Side-chain substitutions in a minibinder against a glutathione S-transferase domain protein

A phenylalanine projects from one of the target's helices, and the starting binder gathers valine, methionine, leucine and isoleucine side chains around it. The target is a glutathione S-transferase C-terminal domain-containing protein from Rotaria magnacalcarata, and the binder is a helical minibinder of 66 residues. All structures and outcomes here come from computed predictions of the interface, with no measurement of affinity behind them.

Target sequence: MKKNPTNPLARKFQNGLNSLNSLVRKSSTSFYYDQPEPTIADYFVFEAYTAARDYCRKLLPDEEDYQSLVKLKQMMRERPALANYFSKGLLFRCFTGSPKDSEYMARLATIF

Starting binder, which serves as the first lead: SAGKMYTPAEVAEALILMMDPDERRRFDESEDSDERIQIIALAMFQLADVIIRTGMSVAEVIEALN

Computed backbone of the complex, before any changes:
Amino acid sequence: MKKNPTNPLARKFQNGLNSLNSLVRKSSTSFYYDQPEPTIADYFVFEAYTAARDYCRKLLPDEEDYQSLVKLKQMMRERPALANYFSKGLLFRCFTGSPKDSEYMARLATIF
Amino acid sequence: SAGKMYTPAEVAEALILMMDPDERRRFDESEDSDERIQIIALAMFQLADVIIRTGMSVAEVIEALN
């Protein structure tokens, strides 16, 4: 019997968490590529991890195995440049998948 | 942050391209906002993973996937 989750999304989340945690685990800055400042990739991981923990908890393994991602999330949440973004809620709640989604586009533009 | 290497439209397109056919159909058709949030969160993980592993810009990811 396989030990992988039967839900396809849960399986893909587990694979993604393992990959992304391992790629940042040894970073001296806690950002990908040892960068002193976050890039688009750090932002996407922050958003995806936050969304997964807030709305997808039943699909995810426990957080204790992903401490580097926990640290990245903490560092992103503490950045003053993102305070306005946080006051308006997380971007993923507004995304409908359409490039014409004006709220999604406006929110994304304020971050990048 | 470093200078922008993308537009919002490119990010949206790249996220859609990360979805497999079943995820894309469900994202387009589902009336369950939680399901749509789950699918887009996974797409964001996958886009980040591609960018990190390859060093590509968002535009380059779109080009590679088309």
């Amino acid at each position: 019997m396989k030990k992988n989750p039967t839900n396809p999304l849960a399986r893909k989340f587990q694979n993604g968490l393992n990959s992304l945690n391992s790629l940042v685990r040894k970073s001296s800055t806690s950002f990908y590529y040892d960068q002193p400042e976050p890039t688009i990739a750090d932002y996407f991981v922050f958003e995806a991890y936050t969304a997964a923990r807030d709305y997808c908890r039943k699909l995810l393994p426990d957080e204790e195995d992903y401490q580097s991602l926990v640290k990245l999330k903490q560092m992103m949440r503490e950045r003053p440049a993102l305070a306005n973004y946080f006051s308006k809620g997380l971007l993923f709640r507004c995304f409908t998948g359409s490039p014409k989604d004006s709220e999604y586009m406006a929110r994304l533009a304020t971050i990048f | 942050s470093a200078g922008k290497m993308y537009t919002p439209a490119e990010v949206a397109e790249a996220l859609i391209l990360m979805m497999d056919p079943d995820e894309r159909r469900r994202f387009d058709e589902s009336e369950d906002s939680d399901e749509r949030i789950q699918i887009i969160a996974l797409a964001m993980f996958q886009l980040a993973d591609v960018i990190i592993r390859t060093g590509m810009s968002v535009a380059e990811v779109i080009e590679a996937l088309n």

The first variant combines A to M at position 48 with I to Y at position 52, and the calculation strongly disfavors it. Both positions lie in binder helix 3. A48 grazes target L20, A41, F44 and V45, while I52 rests against target L23, Y32, Y33 and A41. The variant has no reliable modelled placement, so crowding by the larger side chains is only an inference.

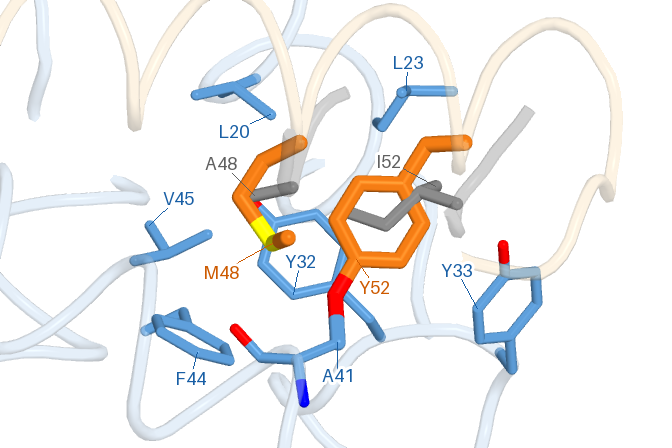
I to Y at 52 and A to M at 48 near target L20, Y32 and F44, with old side chains gray, new ones orange and target residues blue. Only one of the repeated predictions is pictured each time, with dashes for its possible hydrogen bonds; the description keeps to bonds found in a majority of the models.

With I to Y at position 40 and F to W at position 45, predicted affinity is lower. In helix 3, residue 40 trades target F95 for C94, P99 and Y104. The tryptophan keeps the phenylalanine's partners, target F13, L17, L20, A48 and Y49, and adds G16. Binder D49 loses its hydrogen bond to target S19, suggesting that the combined bulk unsettles the helix.

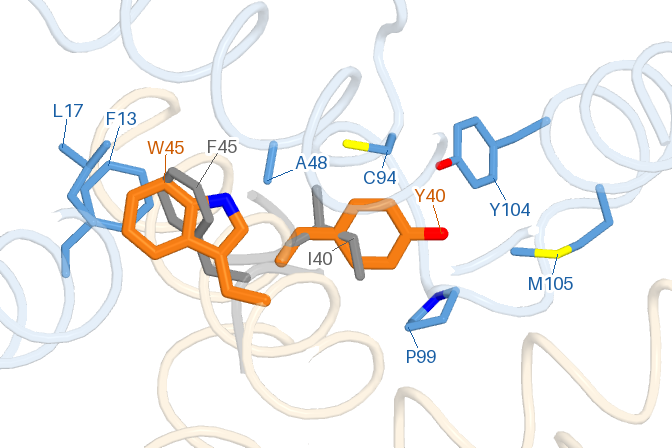
F to W at 45 and I to Y at 40, with target F13, L17, C94 and Y104.

Substituting L to M at position 42 has a negative predicted effect. This helix 3 residue keeps target K12 and F13 and also reaches L9, so the contacts do not explain the decline.

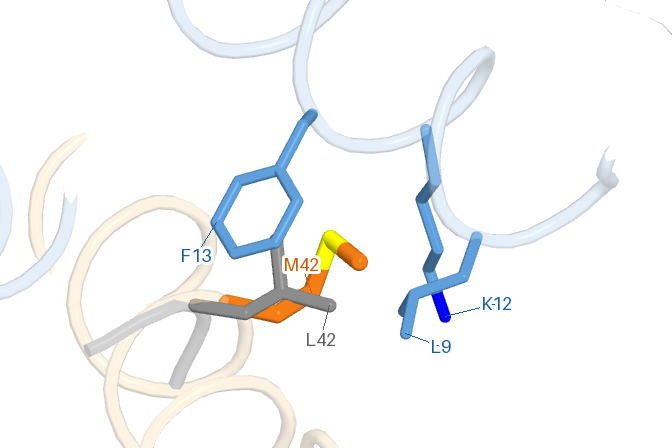
L to M at 42 beside target L9, K12 and F13.

When D to S at position 20 accompanies R to D at position 53, computed binding goes down sharply. In the current lead, loop residue D20 forms a salt bridge with target K12, and R53 in helix 3 hydrogen-bonds to target S19 and touches L23. Serine cannot supply that salt bridge, but the variant's placement is uncertain and neither substitution can be blamed alone.

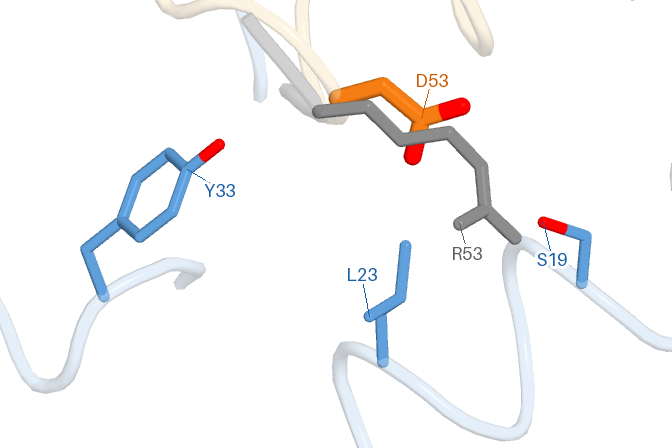
R to D at 53 near target S19, L23 and Y33.

A to V at position 12 leaves predicted affinity about the same. This helix 1 residue exchanges target F95 and Y104 for M105, L108 and A109, plausibly swapping one hydrophobic patch for a comparable one. The starting design remains the current lead.

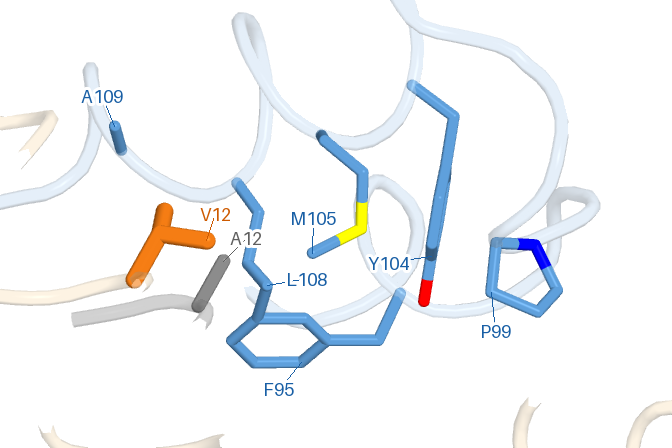
A to V at 12 among target F95, Y104, M105 and L108.

M to R at position 44 is strongly favored by the calculation. The methionine, in helix 3, lies against target F44 and E47 without answering the glutamate's charge. Arginine forms a salt bridge with E47 and packs against target A48 and F95. Its long hydrocarbon stem and positive tip seem suited to an acid in nonpolar surroundings. This variant becomes the current lead.

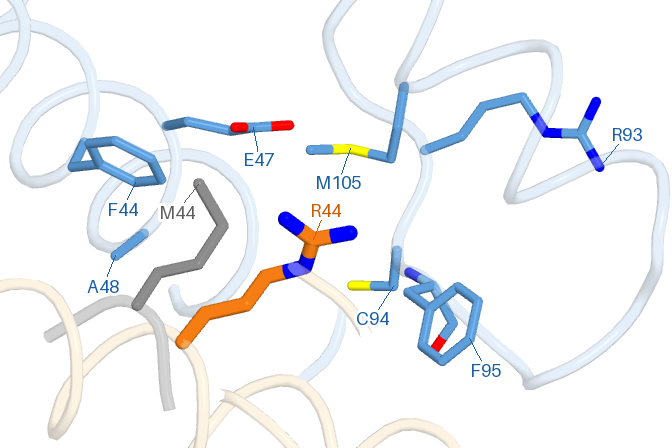
M to R at 44 with target F44, E47, A48 and F95.

Pairing A to L at position 41 with R to L at position 53 has a large negative predicted effect. Binder A41 in helix 3 only brushes target F13, C56 and C94, yet light contact need not mean room for leucine. At 53, leucine cannot make the side-chain hydrogen bond to target S19. No dependable complex emerges to distinguish these possible causes.

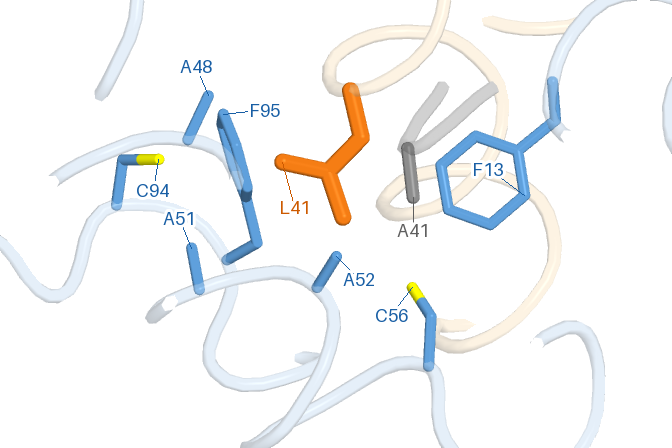
A to L at 41 near target F13, C56 and C94.

After V to N at position 58, computed binding goes down. The helix 4 valine touches target F44, whereas asparagine lies against target I40 and hydrogen-bonds to its backbone. The binder shifts, and its Y6 loses target I40 and F44. The new bond may not repay the disturbed packing.

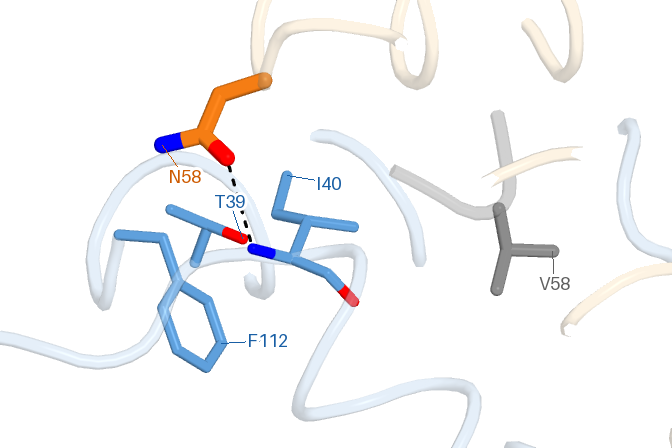
V to N at 58 near target T39, I40 and F112, with the old binder overlaid on the new pose.

Predicted affinity is much lower for F to Y at position 45 together with A to F at position 48. In the current lead, F45 occupies a largely nonpolar patch including target F13, L17 and L20, and A48 sits against target F44 and V45. A buried hydroxyl or an oversized ring could be responsible, but the calculation cannot place this variant with confidence.

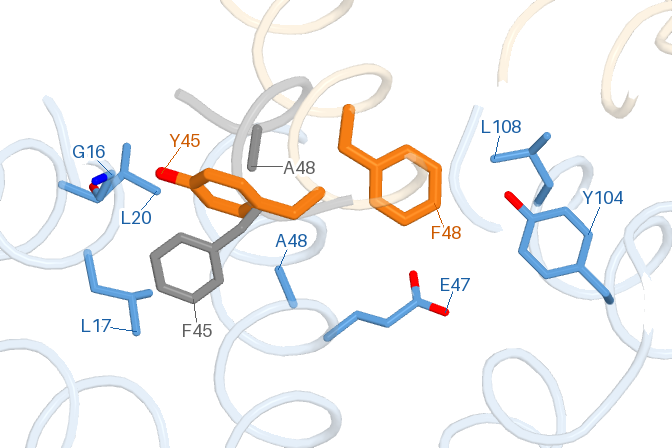
F to Y at 45 and A to F at 48, with target G16, L17, L20 and E47.

The calculation strongly disfavors I to W at position 52. Isoleucine fits among target L20, Y32, Y33, A41 and V45, with a backbone hydrogen bond to Y33. Tryptophan keeps target Y32 and V45 but otherwise turns to L23, V24, F31 and D42, and that bond disappears. The ring is probably too large to sit as isoleucine does.

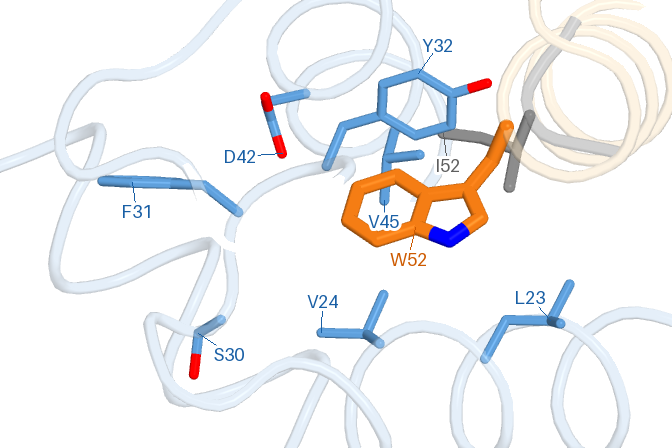
I to W at 52 among target L23, V24, F31 and Y32.

For Y to P at position 6 with R to H at position 53, the predicted effect is positive. Loop residue 6 keeps target F44 and exchanges I40 for M105. Histidine rests against target S19 and L23 without arginine's hydrogen bond, and binder I52 gains target L23. Proline may stiffen the loop, or histidine may improve local packing, but their contributions are not separated. Both pass into the current lead.

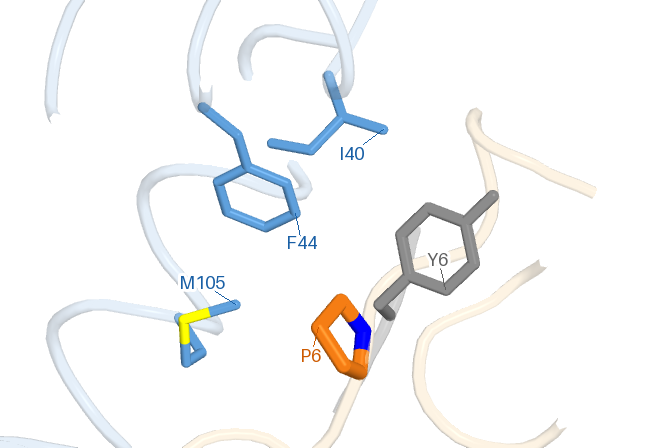
Y to P at 6 beside target I40, F44 and M105.

Combining E to D at position 23 with F to W at position 45 sends computed binding steeply down. In helix 2, the shorter acid keeps the salt bridge to target K12 but loses target L9. Tryptophan retains the phenylalanine's partners and extends to target L69, while binder L42 also loses target L9. Both variants containing W45 are disfavored, which hints at excess bulk, although neither isolates it.

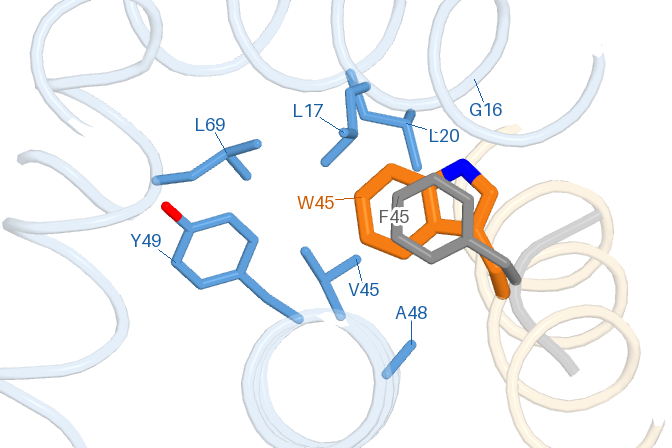
F to W at 45 with target L17, L20, Y49 and L69.

I to K at position 52 gives much lower predicted affinity. Lysine preserves the contacts with target L23, Y32 and A41 and the backbone bond to Y33, and it adds L20, V45 and a salt bridge to D42. Those contacts alone do not explain the loss. One possibility is that drawing a charge out of water into this nonpolar pocket costs more than the salt bridge returns.

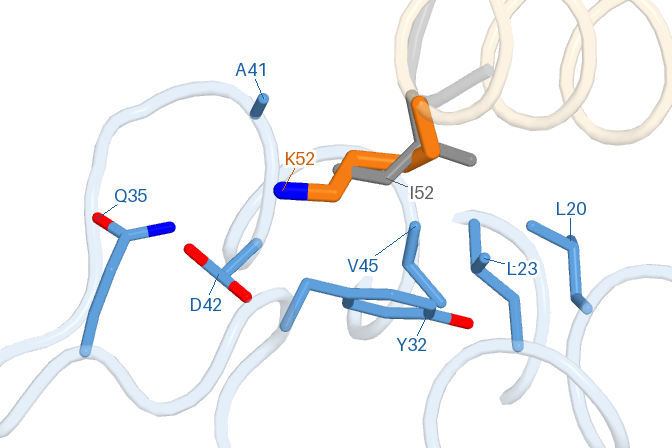
I to K at 52 near target L23, Y32, D42 and V45.

The variant with E to G at position 23 and R to P at position 44 is heavily disfavored by the calculation. It removes the salt bridges these residues make to target K12 and E47, and puts residues that tend to destabilize helices into helices 2 and 3. Either change could matter, and no trustworthy bound arrangement is found.

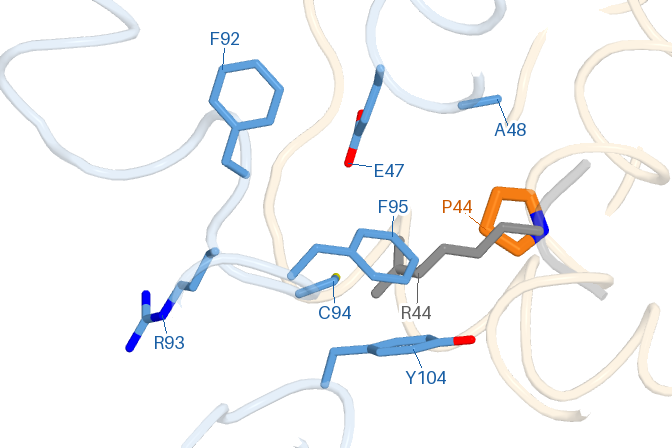
R to P at 44 near target E47, A48 and F95.

Computed binding is essentially unchanged by A to I at position 2. The loop alanine has no consistent partner, while isoleucine reaches target Y33 and A41. Packing from a presumably mobile chain end may be worth little, and the substitution is not kept.

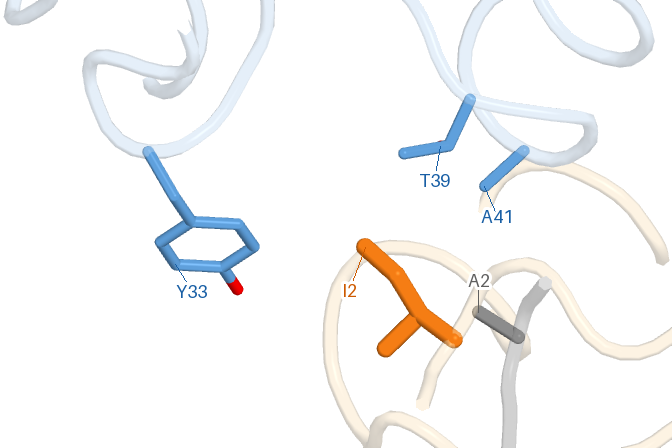
A to I at 2 beside target Y33, T39 and A41.

R to M at position 44 has a strongly negative predicted effect. Methionine touches target F44, E47, A48, L91 and F92 but cannot form arginine's salt bridge to E47. This reversal supports the inference that charge pairing matters more here than broader nonpolar packing.

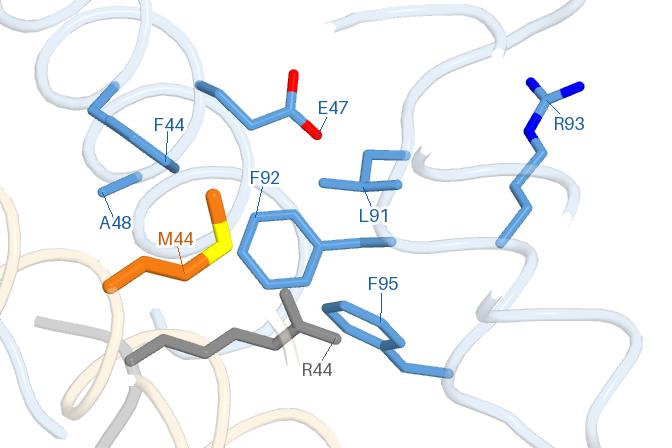
R to M at 44 among target F44, E47, L91 and F92.

With I to R at position 40 and F to V at position 45, predicted affinity is higher. Binder I40 has no persistent contact in the current lead, and arginine only skims target T96. Valine keeps target F13, G16, L17 and A48 while giving up L20 and Y49, and binder I39 gains target L9. A smaller residue at 45 may let helix 3 settle, or arginine may suit an exposed position, but the contacts do not decide between them. Both substitutions are kept.

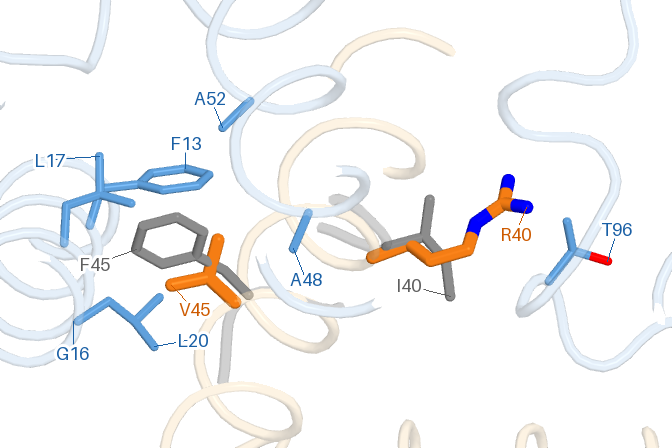
F to V at 45 and I to R at 40, with target F13, L17, A48 and T96.

This variant is the best overall, with predicted affinity far higher than that of the start. It carries P6, R40, R44, V45 and H53.

Final binder: SAGKMPTPAEVAEALILMMDPDERRRFDESEDSDERIQIRALARVQLADVIIHTGMSVAEVIEALN

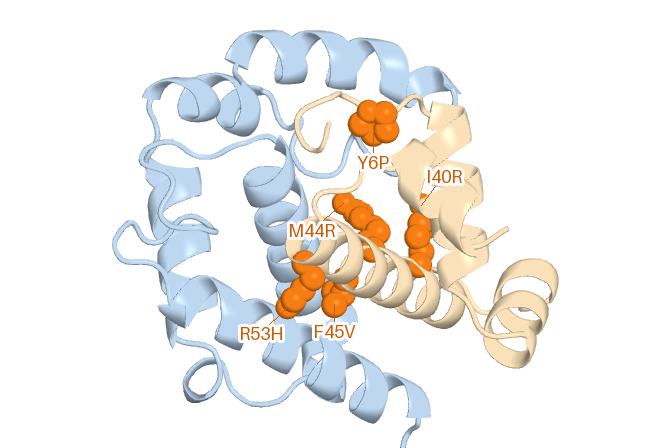
The final complex, with the target pale blue, the binder pale orange and side chains that differ from the start as orange spheres.

The predictions favor a binder that lays helix 3 along the target's hydrophobic surface and pairs the charges it meets there. The clearest preference is for arginine at 44, opposite target E47. Binder D20 and E23 pair with target K12, though neither is tested alone. For packing, the calculation prefers leucine to methionine at 42, valine to asparagine at 58, and isoleucine to tryptophan or lysine at 52, where the backbone also bonds to target Y33. Proline at 6 with histidine at 53, and arginine at 40 with valine at 45, are favored as pairs.

The predictions argue against bulk or positive charge at 52 and against losing the charge at 44. Every variant that enlarges residue 41, 45 or 48 is also disfavored, always with a second substitution present, so compact nonpolar side chains are the more cautious choice at those positions.